The site on uracil phosphoribosyltransferase from Thermoprotei posed a mixed chemical problem. Its N-terminal strand and flanking loops offered backbone groups among greasy side chains, while a nearby helix set charged residues beside leucines. A binder had to cover the nonpolar surface without leaving polar groups unpartnered.

The target sequence: MPLFVLSKPITLHFLTQLRSKNTDQITFRKTLVRLGRIIGYEILNMLDYNIIEVETPLGVKAKGVYIYDLENIVIISILRAATPLVEGLLKALPTARLGVIAASRKETQVNLGYPKEMEVEIFYNKIPEINIKDNVIIADPMIATASTMLKALNIIKDKKPKRIFIVSIIISEYGLKRILESYPDVNIITVSIDPELDNRGYILPGLGDAGDRAFG

The starting binder, a 125-residue nanobody: QVQLVESGGGLVQAGGSLRLSCAASGSLDDFLMVGWYRQAPGKQRELVAAIIGARLEKYADSVKGRFTISRGNAKNTVYLQMNSLSVEDTAVYYCAAVGYGGTNVFSADNENAYWGQGTQVTVSS

Predicted starting complex, target first:
Amino acid sequence: MPLFVLSKPITLHFLTQLRSKNTDQITFRKTLVRLGRIIGYEILNMLDYNIIEVETPLGVKAKGVYIYDLENIVIISILRAATPLVEGLLKALPTARLGVIAASRKETQVNLGYPKEMEVEIFYNKIPEINIKDNVIIADPMIATASTMLKALNIIKDKKPKRIFIVSIIISEYGLKRILESYPDVNIITVSIDPELDNRGYILPGLGDAGDRAFG
Amino acid sequence: QVQLVESGGGLVQAGGSLRLSCAASGSLDDFLMVGWYRQAPGKQRELVAAIIGARLEKYADSVKGRFTISRGNAKNTVYLQMNSLSVEDTAVYYCAAVGYGGTNVFSADNENAYWGQGTQVTVSS
Repeated sequence: MPLFVLSKPITLHFLTQLRSKNTDQITFRKTLVRLGRIIGYEILNMLDYNIIEVETPLGVKAKGVYIYDLENIVIISILRAATPLVEGLLKALPTARLGVIAASRKETQVNLGYPKEMEVEIFYNKIPEINIKDNVIIADPMIATASTMLKALNIIKDKKPKRIFIVSIIISEYGLKRILESYPDVNIITVSIDPELDNRGYILPGLGDAGDRAFG
Repeated sequence: QVQLVESGGGLVQAGGSLRLSCAASGSLDDFLMVGWYRQAPGKQRELVAAIIGARLEKYADSVKGRFTISRGNAKNTVYLQMNSLSVEDTAVYYCAAVGYGGTNVFSADNENAYWGQGTQVTVSS
């Protein structure tokens, strides 16, 4: 199971901005874009490539690299909080095709006590055609119980893409465990693994509600 | 920047138990993952058990229900309790502490990982 925690000073600097309650909406949204671009470059380093030669203006050949998988990328945005994160991913992966999924929590699933599997409903699903050559990136800045992500993974895995990447900013230990157990072949990329969920399914320490912080 | 020393290995009969200890020269709380790998003769080093973050435990399928990873009360110790041992568990066991970075956390080739020298576990039939 590939798990990548991007905890370099620059990513942690931006995570700190996202966590702070004093960060305003515009800065919050822009910071998500910056993280999306960084993560997109890290994904590029994981894709398949060829060694090639190119000719310089001096008429001499130089050895180089071409990441041919770049032409076969689909990004799935988990609305609404992933929107600025996906904007950043597109800056690094400009030829990617884009799909969207929206889900909501069913109100009757609030439990007293410890968090349980939350029941969610996908109410909007528009994704491009996916085939065996495609690398699929499913982006959601916050993976709490992983209920939405697991439903999205079920849809995408049936299309048998070359690889699946999950991109988050914060994933809970609980959500991470569920994904690792159910989808061992998926590449998980995050900035932080946070230890707790509250009784409403919010990540602690987390950053609050990413959708509300980005858009109101 | 951490040194890891394993102890507790040895010879044991099938069905028996051993408890491995890993002592670190500093706190293990600063690491993304701490855990145990093993390498049998002629085989690649494989993950046995790990603690990811604060409390998330992960086990190889071959050891689930038989092995338990835990942290010691001191912040510099990790244990592996191995029960119901079989001949297939014979290997050199390594303690690992994996730092943060963009490298796959579970990879035995992780450049951000610190390793002990290993302790031999031999299970006789």

Numbering is sequential along each chain, not by an antibody scheme. Nothing was measured: structures and outcomes alike were computed predictions.

Initially, the binder's CDR3 lay along target residues Met1 to Ser7, CDR1 touched target Val5, and CDR2 gathered around target Glu173. Each round applied swaps to the baseline, the best design so far.

## Round 1: position 106

The swap p.Phe106Met replaced a CDR3 ring that rested on target Met1 and Leu3. Under this swap, predicted affinity moved downward. Methionine reached only Met1, suggesting that the broad ring bridged the two hydrophobic residues better.

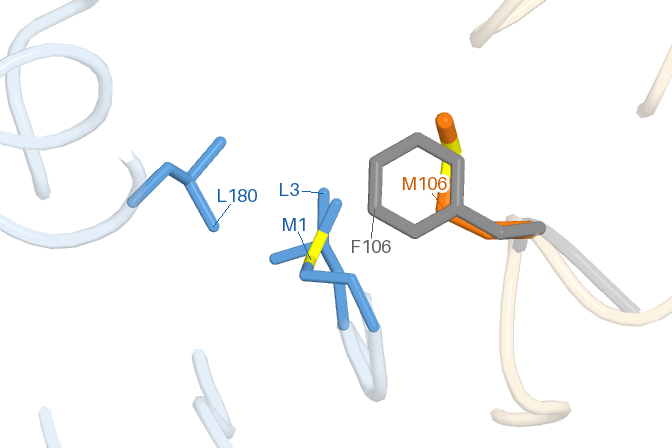
Close-up of p.Phe106Met, with the old side chain gray, the new one orange, and target Met1, Leu3 and Leu180 blue. Each close-up shows one of several predicted models, with close polar atoms joined by dashes; only those that persist from model to model count as bonds in the text.

## Round 2: position 100

In p.Tyr100Arg, the outgoing CDR3 tyrosine lay against target Val5 and Ser7. The binder was now predicted to bind more readily, and became the baseline. Arginine touched only Ser7 and formed no salt bridge, so the contacts did not explain the gain.

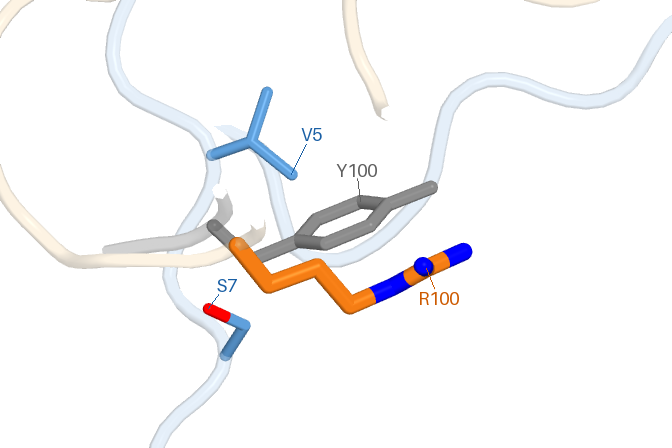
The p.Tyr100Arg swap beside target Val5 and Ser7.

## Round 3: positions 53 and 55

The pair p.Gly53Ser + p.Arg55Ser altered CDR2, where Gly53 grazed target Glu173. Binder Arg55 bonded to Glu173 through its backbone, hydrogen-bonded to target Pro195's backbone and formed a salt bridge with target Glu196. For this variant, predicted affinity fell relative to the baseline. Both serines hydrogen-bonded to Glu173, and Ser53 also pressed against it and target Ile193. These additions may not have repaid the lost Pro195 and Glu196 links.

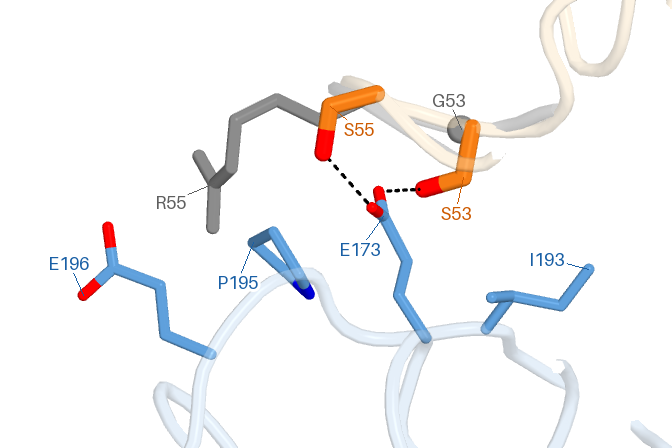
The p.Gly53Ser + p.Arg55Ser swaps with target Glu173, Ile193, Pro195 and Glu196.

## Round 4: positions 53 and 100

Next, p.Gly53Ser + p.Arg100Tyr changed the glycine near target Glu173 and the arginine on target Ser7. The computed verdict was detrimental. Ser53 again engaged Glu173 and Ile193, and Tyr100 regained target Val5, but binder Leu56 stopped packing against Glu173. Undoing the earlier arginine gain plausibly contributed.

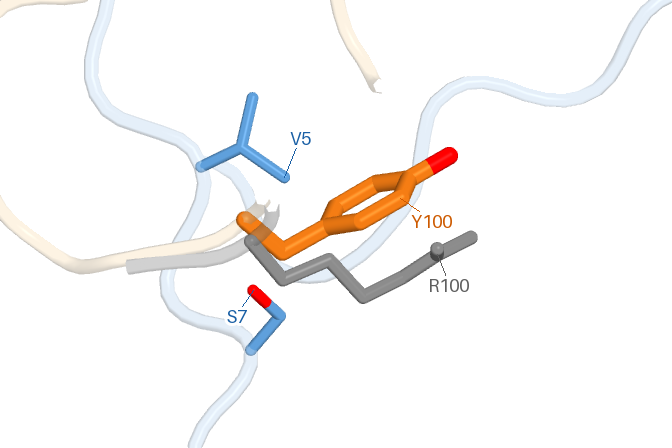
The p.Arg100Tyr swap beside target Val5 and Ser7.

## Round 5: positions 55 and 105

Before p.Arg55Tyr + p.Val105Ile, the arginine linked target Glu173, Pro195 and Glu196, while the CDR3 valine packed and paired backbones with target Leu3. Under these swaps, predicted affinity hardly moved, and the baseline stood. Isoleucine preserved valine's contacts. Tyrosine kept the backbone bond and leaned on Glu173 and Pro195, perhaps offsetting the lost salt bridge.

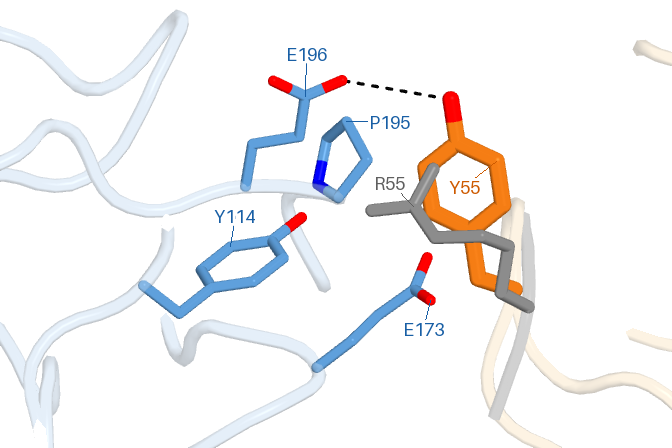
The p.Arg55Tyr swap among target Tyr114, Glu173, Pro195 and Glu196.

## Round 6: positions 53 and 58

The swaps p.Gly53Ser + p.Lys58Val replaced CDR2 residues that only brushed target Glu173 and Met1, respectively. The binder was now expected to bind more readily, and both swaps were carried forward. Ser53 made its Glu173 hydrogen bond and packed against Glu173 and Ile193, while Val58 settled onto Met1. A compact nonpolar side chain probably suited methionine better than a charged lysine did.

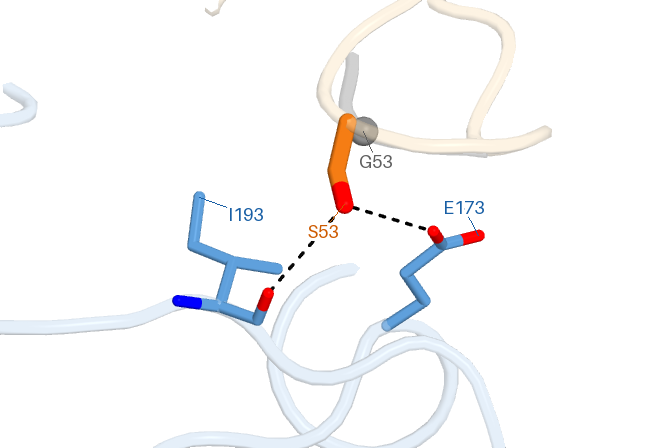
The p.Gly53Ser swap with target Glu173 and Ile193.

## Round 7: positions 58 and 106

Both residues replaced in p.Val58Gln + p.Phe106Pro contacted target Met1, and the phenylalanine also covered Leu3. For this variant, predicted affinity fell far below the baseline. The binder could not be placed reliably, leaving no contacts to interpret. Glutamine's polarity or proline's backbone restriction could have disrupted this hydrophobic corner.

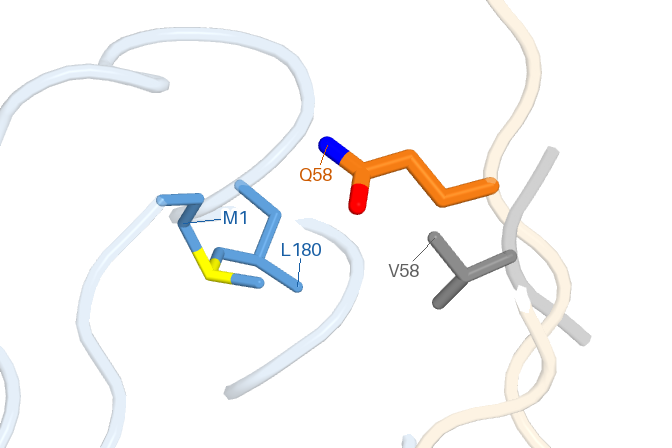
The p.Val58Gln swap with target Met1 and Leu180.

## Round 8: position 55

Alone, p.Arg55Ser removed the side chain that reached target Pro195 and Glu196. The computed verdict was inconsequential, and arginine stayed. Serine kept the backbone bond to target Glu173 and added a side-chain bond, apparently a fair trade here. This variant differed from that of round 3 only by carrying Val58, which pointed to valine as a useful part of round 6.

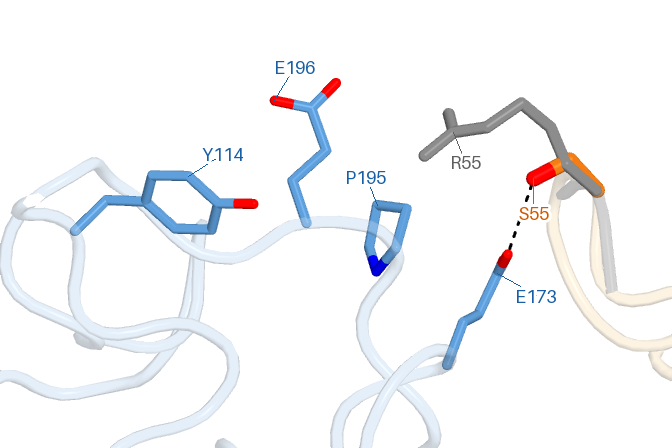
The p.Arg55Ser swap among target Tyr114, Glu173, Pro195 and Glu196.

## Round 9: positions 102 and 105

In CDR3, p.Gly102Val + p.Val105Tyr enlarged a glycine skimming target Phe4, Val5 and Leu6, and the valine on target Leu3. Under these swaps, modelled affinity moved downward. Val102 reached target Leu6 and Lys8, Tyr105 kept its backbone pairing but shifted its packing to Val5, and binder Phe106 gained target Leu180. However, binder Val58 left target Met1, and binder Gly101 lost its bond to target Ser7. The bulk seemed to displace existing contacts.

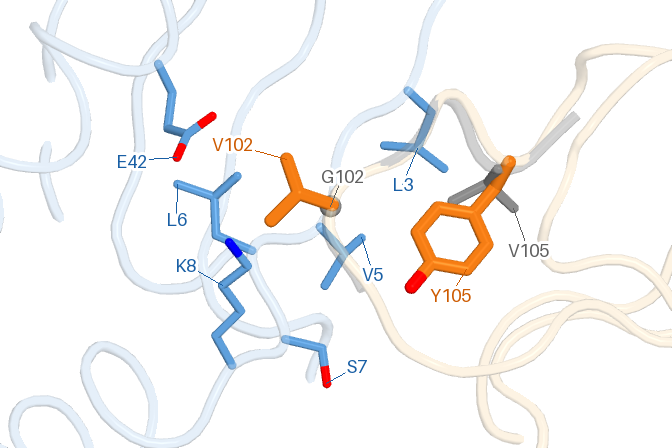
The p.Gly102Val + p.Val105Tyr swaps along target Leu3, Val5, Leu6, Ser7 and Lys8.

## Round 10: positions 53 and 56

Both residues changed by p.Ser53Gln + p.Leu56Phe held target Glu173; serine also touched Ile193, and leucine Leu176 and Lys177. The binder was now predicted to bind far less readily. Gln53 hydrogen-bonded to Glu173 and the Ile193 backbone, Phe56 reached target Leu180, and binder Arg55 gained a Glu173 salt bridge while losing its Pro195 bond. Yet binder residues 54 to 56 all lost their backbone bonds to Glu173, probably because larger side chains pried the loop from the carboxylate.

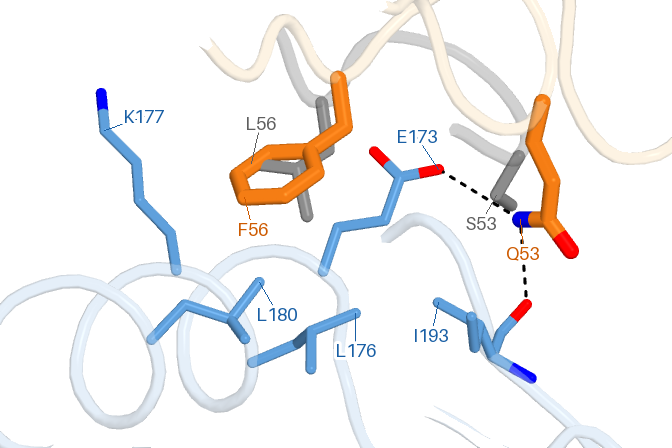
The p.Ser53Gln + p.Leu56Phe swaps with target Glu173, Leu176, Lys177, Leu180 and Ile193.

## Round 11: positions 32 and 104

With p.Leu32Asn + p.Asn104Tyr, CDR1 gave up a leucine on target Val5, and CDR3 an asparagine that touched target Phe4 and bonded to the Leu3 backbone. The computed verdict was strongly detrimental. No trustworthy arrangement of the complex emerged. Losing either the hydrophobic contact or the amide's hydrogen bond might have been responsible.

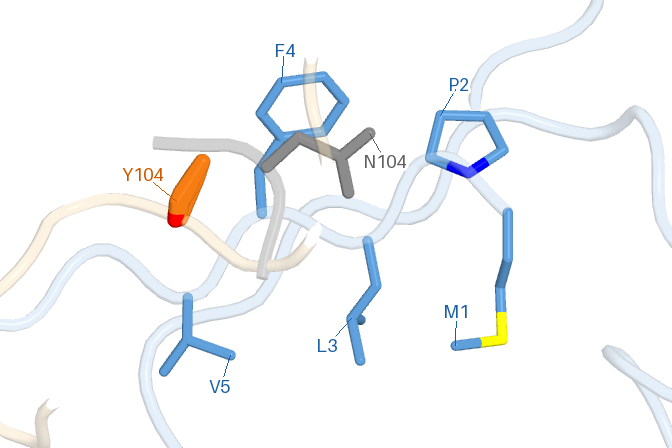
The p.Asn104Tyr swap beside target Met1 through Val5.

## Round 12: positions 101 and 102

The pair p.Gly101Asp + p.Gly102Leu replaced two glycines, the first bonded through its backbone to target Ser7, the second lightly touching target Phe4 to Leu6. For this variant, predicted affinity fell steeply from the baseline. Asp101 kept the bond and Leu102 reached target Leu6 and Glu42, so the contacts gave no clear explanation. The loop may have needed glycine's backbone freedom.

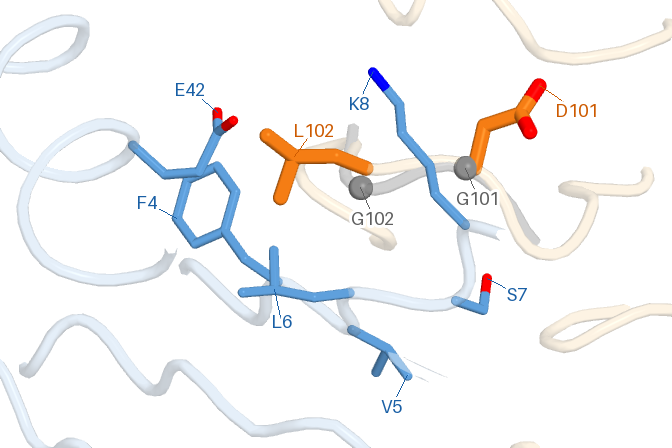
The p.Gly101Asp + p.Gly102Leu swaps with target Phe4 through Lys8 and Glu42.

## Round 13: positions 103 and 108

In p.Thr103Gly + p.Ala108Pro, the CDR3 threonine scarcely met target Leu3 and Phe4, and the alanine had no lasting target contact. Under these swaps, predicted affinity moved upward, and both entered the baseline. Gly103 only brushed target Leu3 to Val5, and Pro108 found no steady partner. The benefit may have come from loop shape, with glycine easing a turn or proline limiting motion, though neither was tested alone.

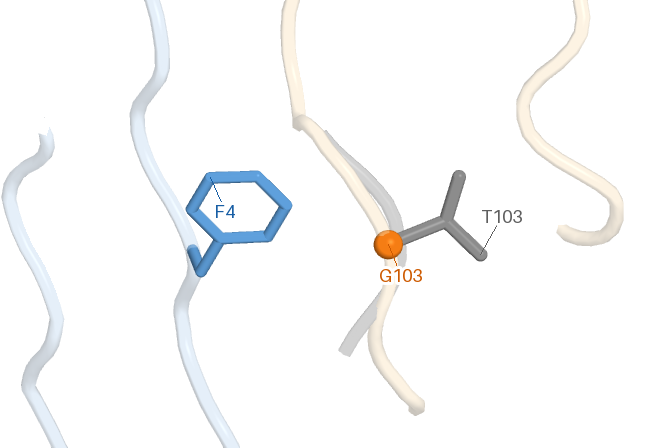
The p.Thr103Gly swap beside target Phe4.

## Round 14: positions 101 and 103

The swaps p.Gly101Trp + p.Gly103Asp changed one glycine now paired backbone to backbone with target Ser7 and another skirting target Leu3 to Val5. The binder was now expected to bind much less readily. Trp101 lay against target Ser7 and Lys8 without glycine's hydrogen bonds, Asp103 stayed peripheral, and binder Asn104 lost target Pro2. The indole likely held the backbone away from Ser7.

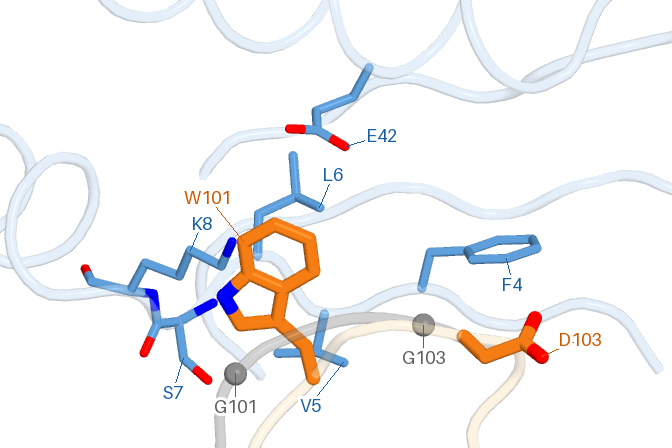
The p.Gly101Trp + p.Gly103Asp swaps with target Phe4 through Lys8 and Glu42.

## Round 15: positions 55 and 103

Next, p.Arg55Ser + p.Gly103Asp replaced the arginine reaching target Pro195 and Glu196 and the glycine near target Phe4. The computed verdict was inconsequential, leaving the baseline unchanged. Ser55 again bonded to target Glu173, and Asp103 grazed Leu3 and Phe4. Aspartate thus seemed tolerated, implicating tryptophan in the previous loss.

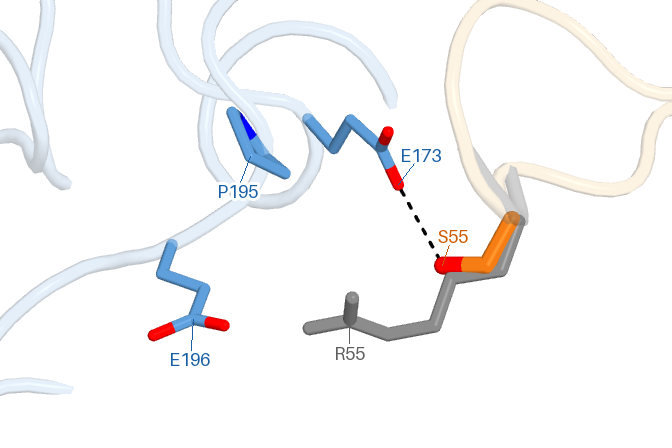
The p.Arg55Ser swap with target Glu173, Pro195 and Glu196.

## Round 16: positions 100 and 103

The pair p.Arg100Tyr + p.Gly103Asn replaced the arginine on target Ser7 and the glycine beside target Leu3 to Val5. For this variant, predicted affinity fell relative to the baseline. Tyr100 still touched Ser7 and Asn103 remained marginal, so the contacts explained little, although the result fitted the earlier preference for arginine.

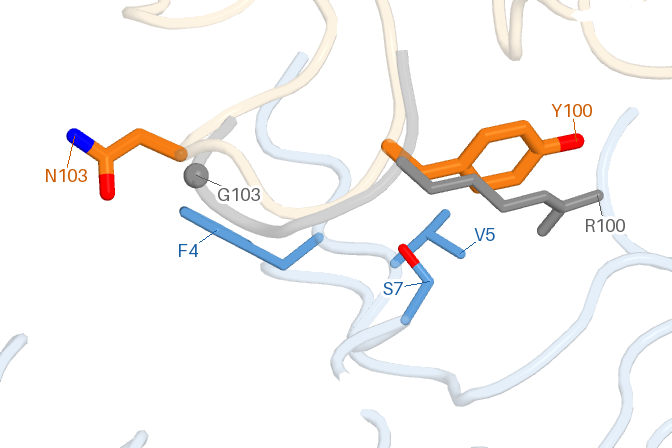
The p.Arg100Tyr + p.Gly103Asn swaps with target Phe4, Val5 and Ser7.

## The resulting design

The best design came from round 13. It carried p.Gly53Ser + p.Lys58Val + p.Tyr100Arg + p.Thr103Gly + p.Ala108Pro and was predicted to bind far better than the start, with a confidently modelled interface.

Its sequence: QVQLVESGGGLVQAGGSLRLSCAASGSLDDFLMVGWYRQAPGKQRELVAAIISARLEVYADSVKGRFTISRGNAKNTVYLQMNSLSVEDTAVYYCAAVGRGGGNVFSPDNENAYWGQGTQVTVSS

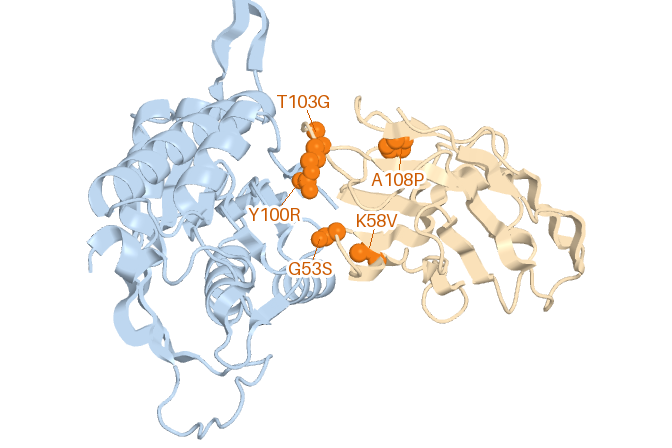
The whole complex, with the target pale blue, the binder pale orange, and side chains differing from the start as orange spheres.

## What this target wanted

In CDR2, the predictions favored backbone bonds from binder residues 54 to 56 to target Glu173, with a small Ser53 and an aliphatic Leu56 alongside. The salt bridge from position 55 appeared replaceable. Around target Met1 and Leu3, they favored nonpolar cover from binder Val58 and Phe106, with valine or isoleucine at 105. Binder Leu32 and Asn104 also seemed worth keeping, though they were only changed together.

Near target Ser7, the predictions favored arginine over tyrosine at binder position 100 and glycines at 101 and 102. Gly103 and Pro108 helped as a pair, although 103 seemed to accept aspartate too. Above all, the predictions argued against bulky swaps that bought new side-chain contacts at the expense of backbone hydrogen bonds to Glu173 or Ser7.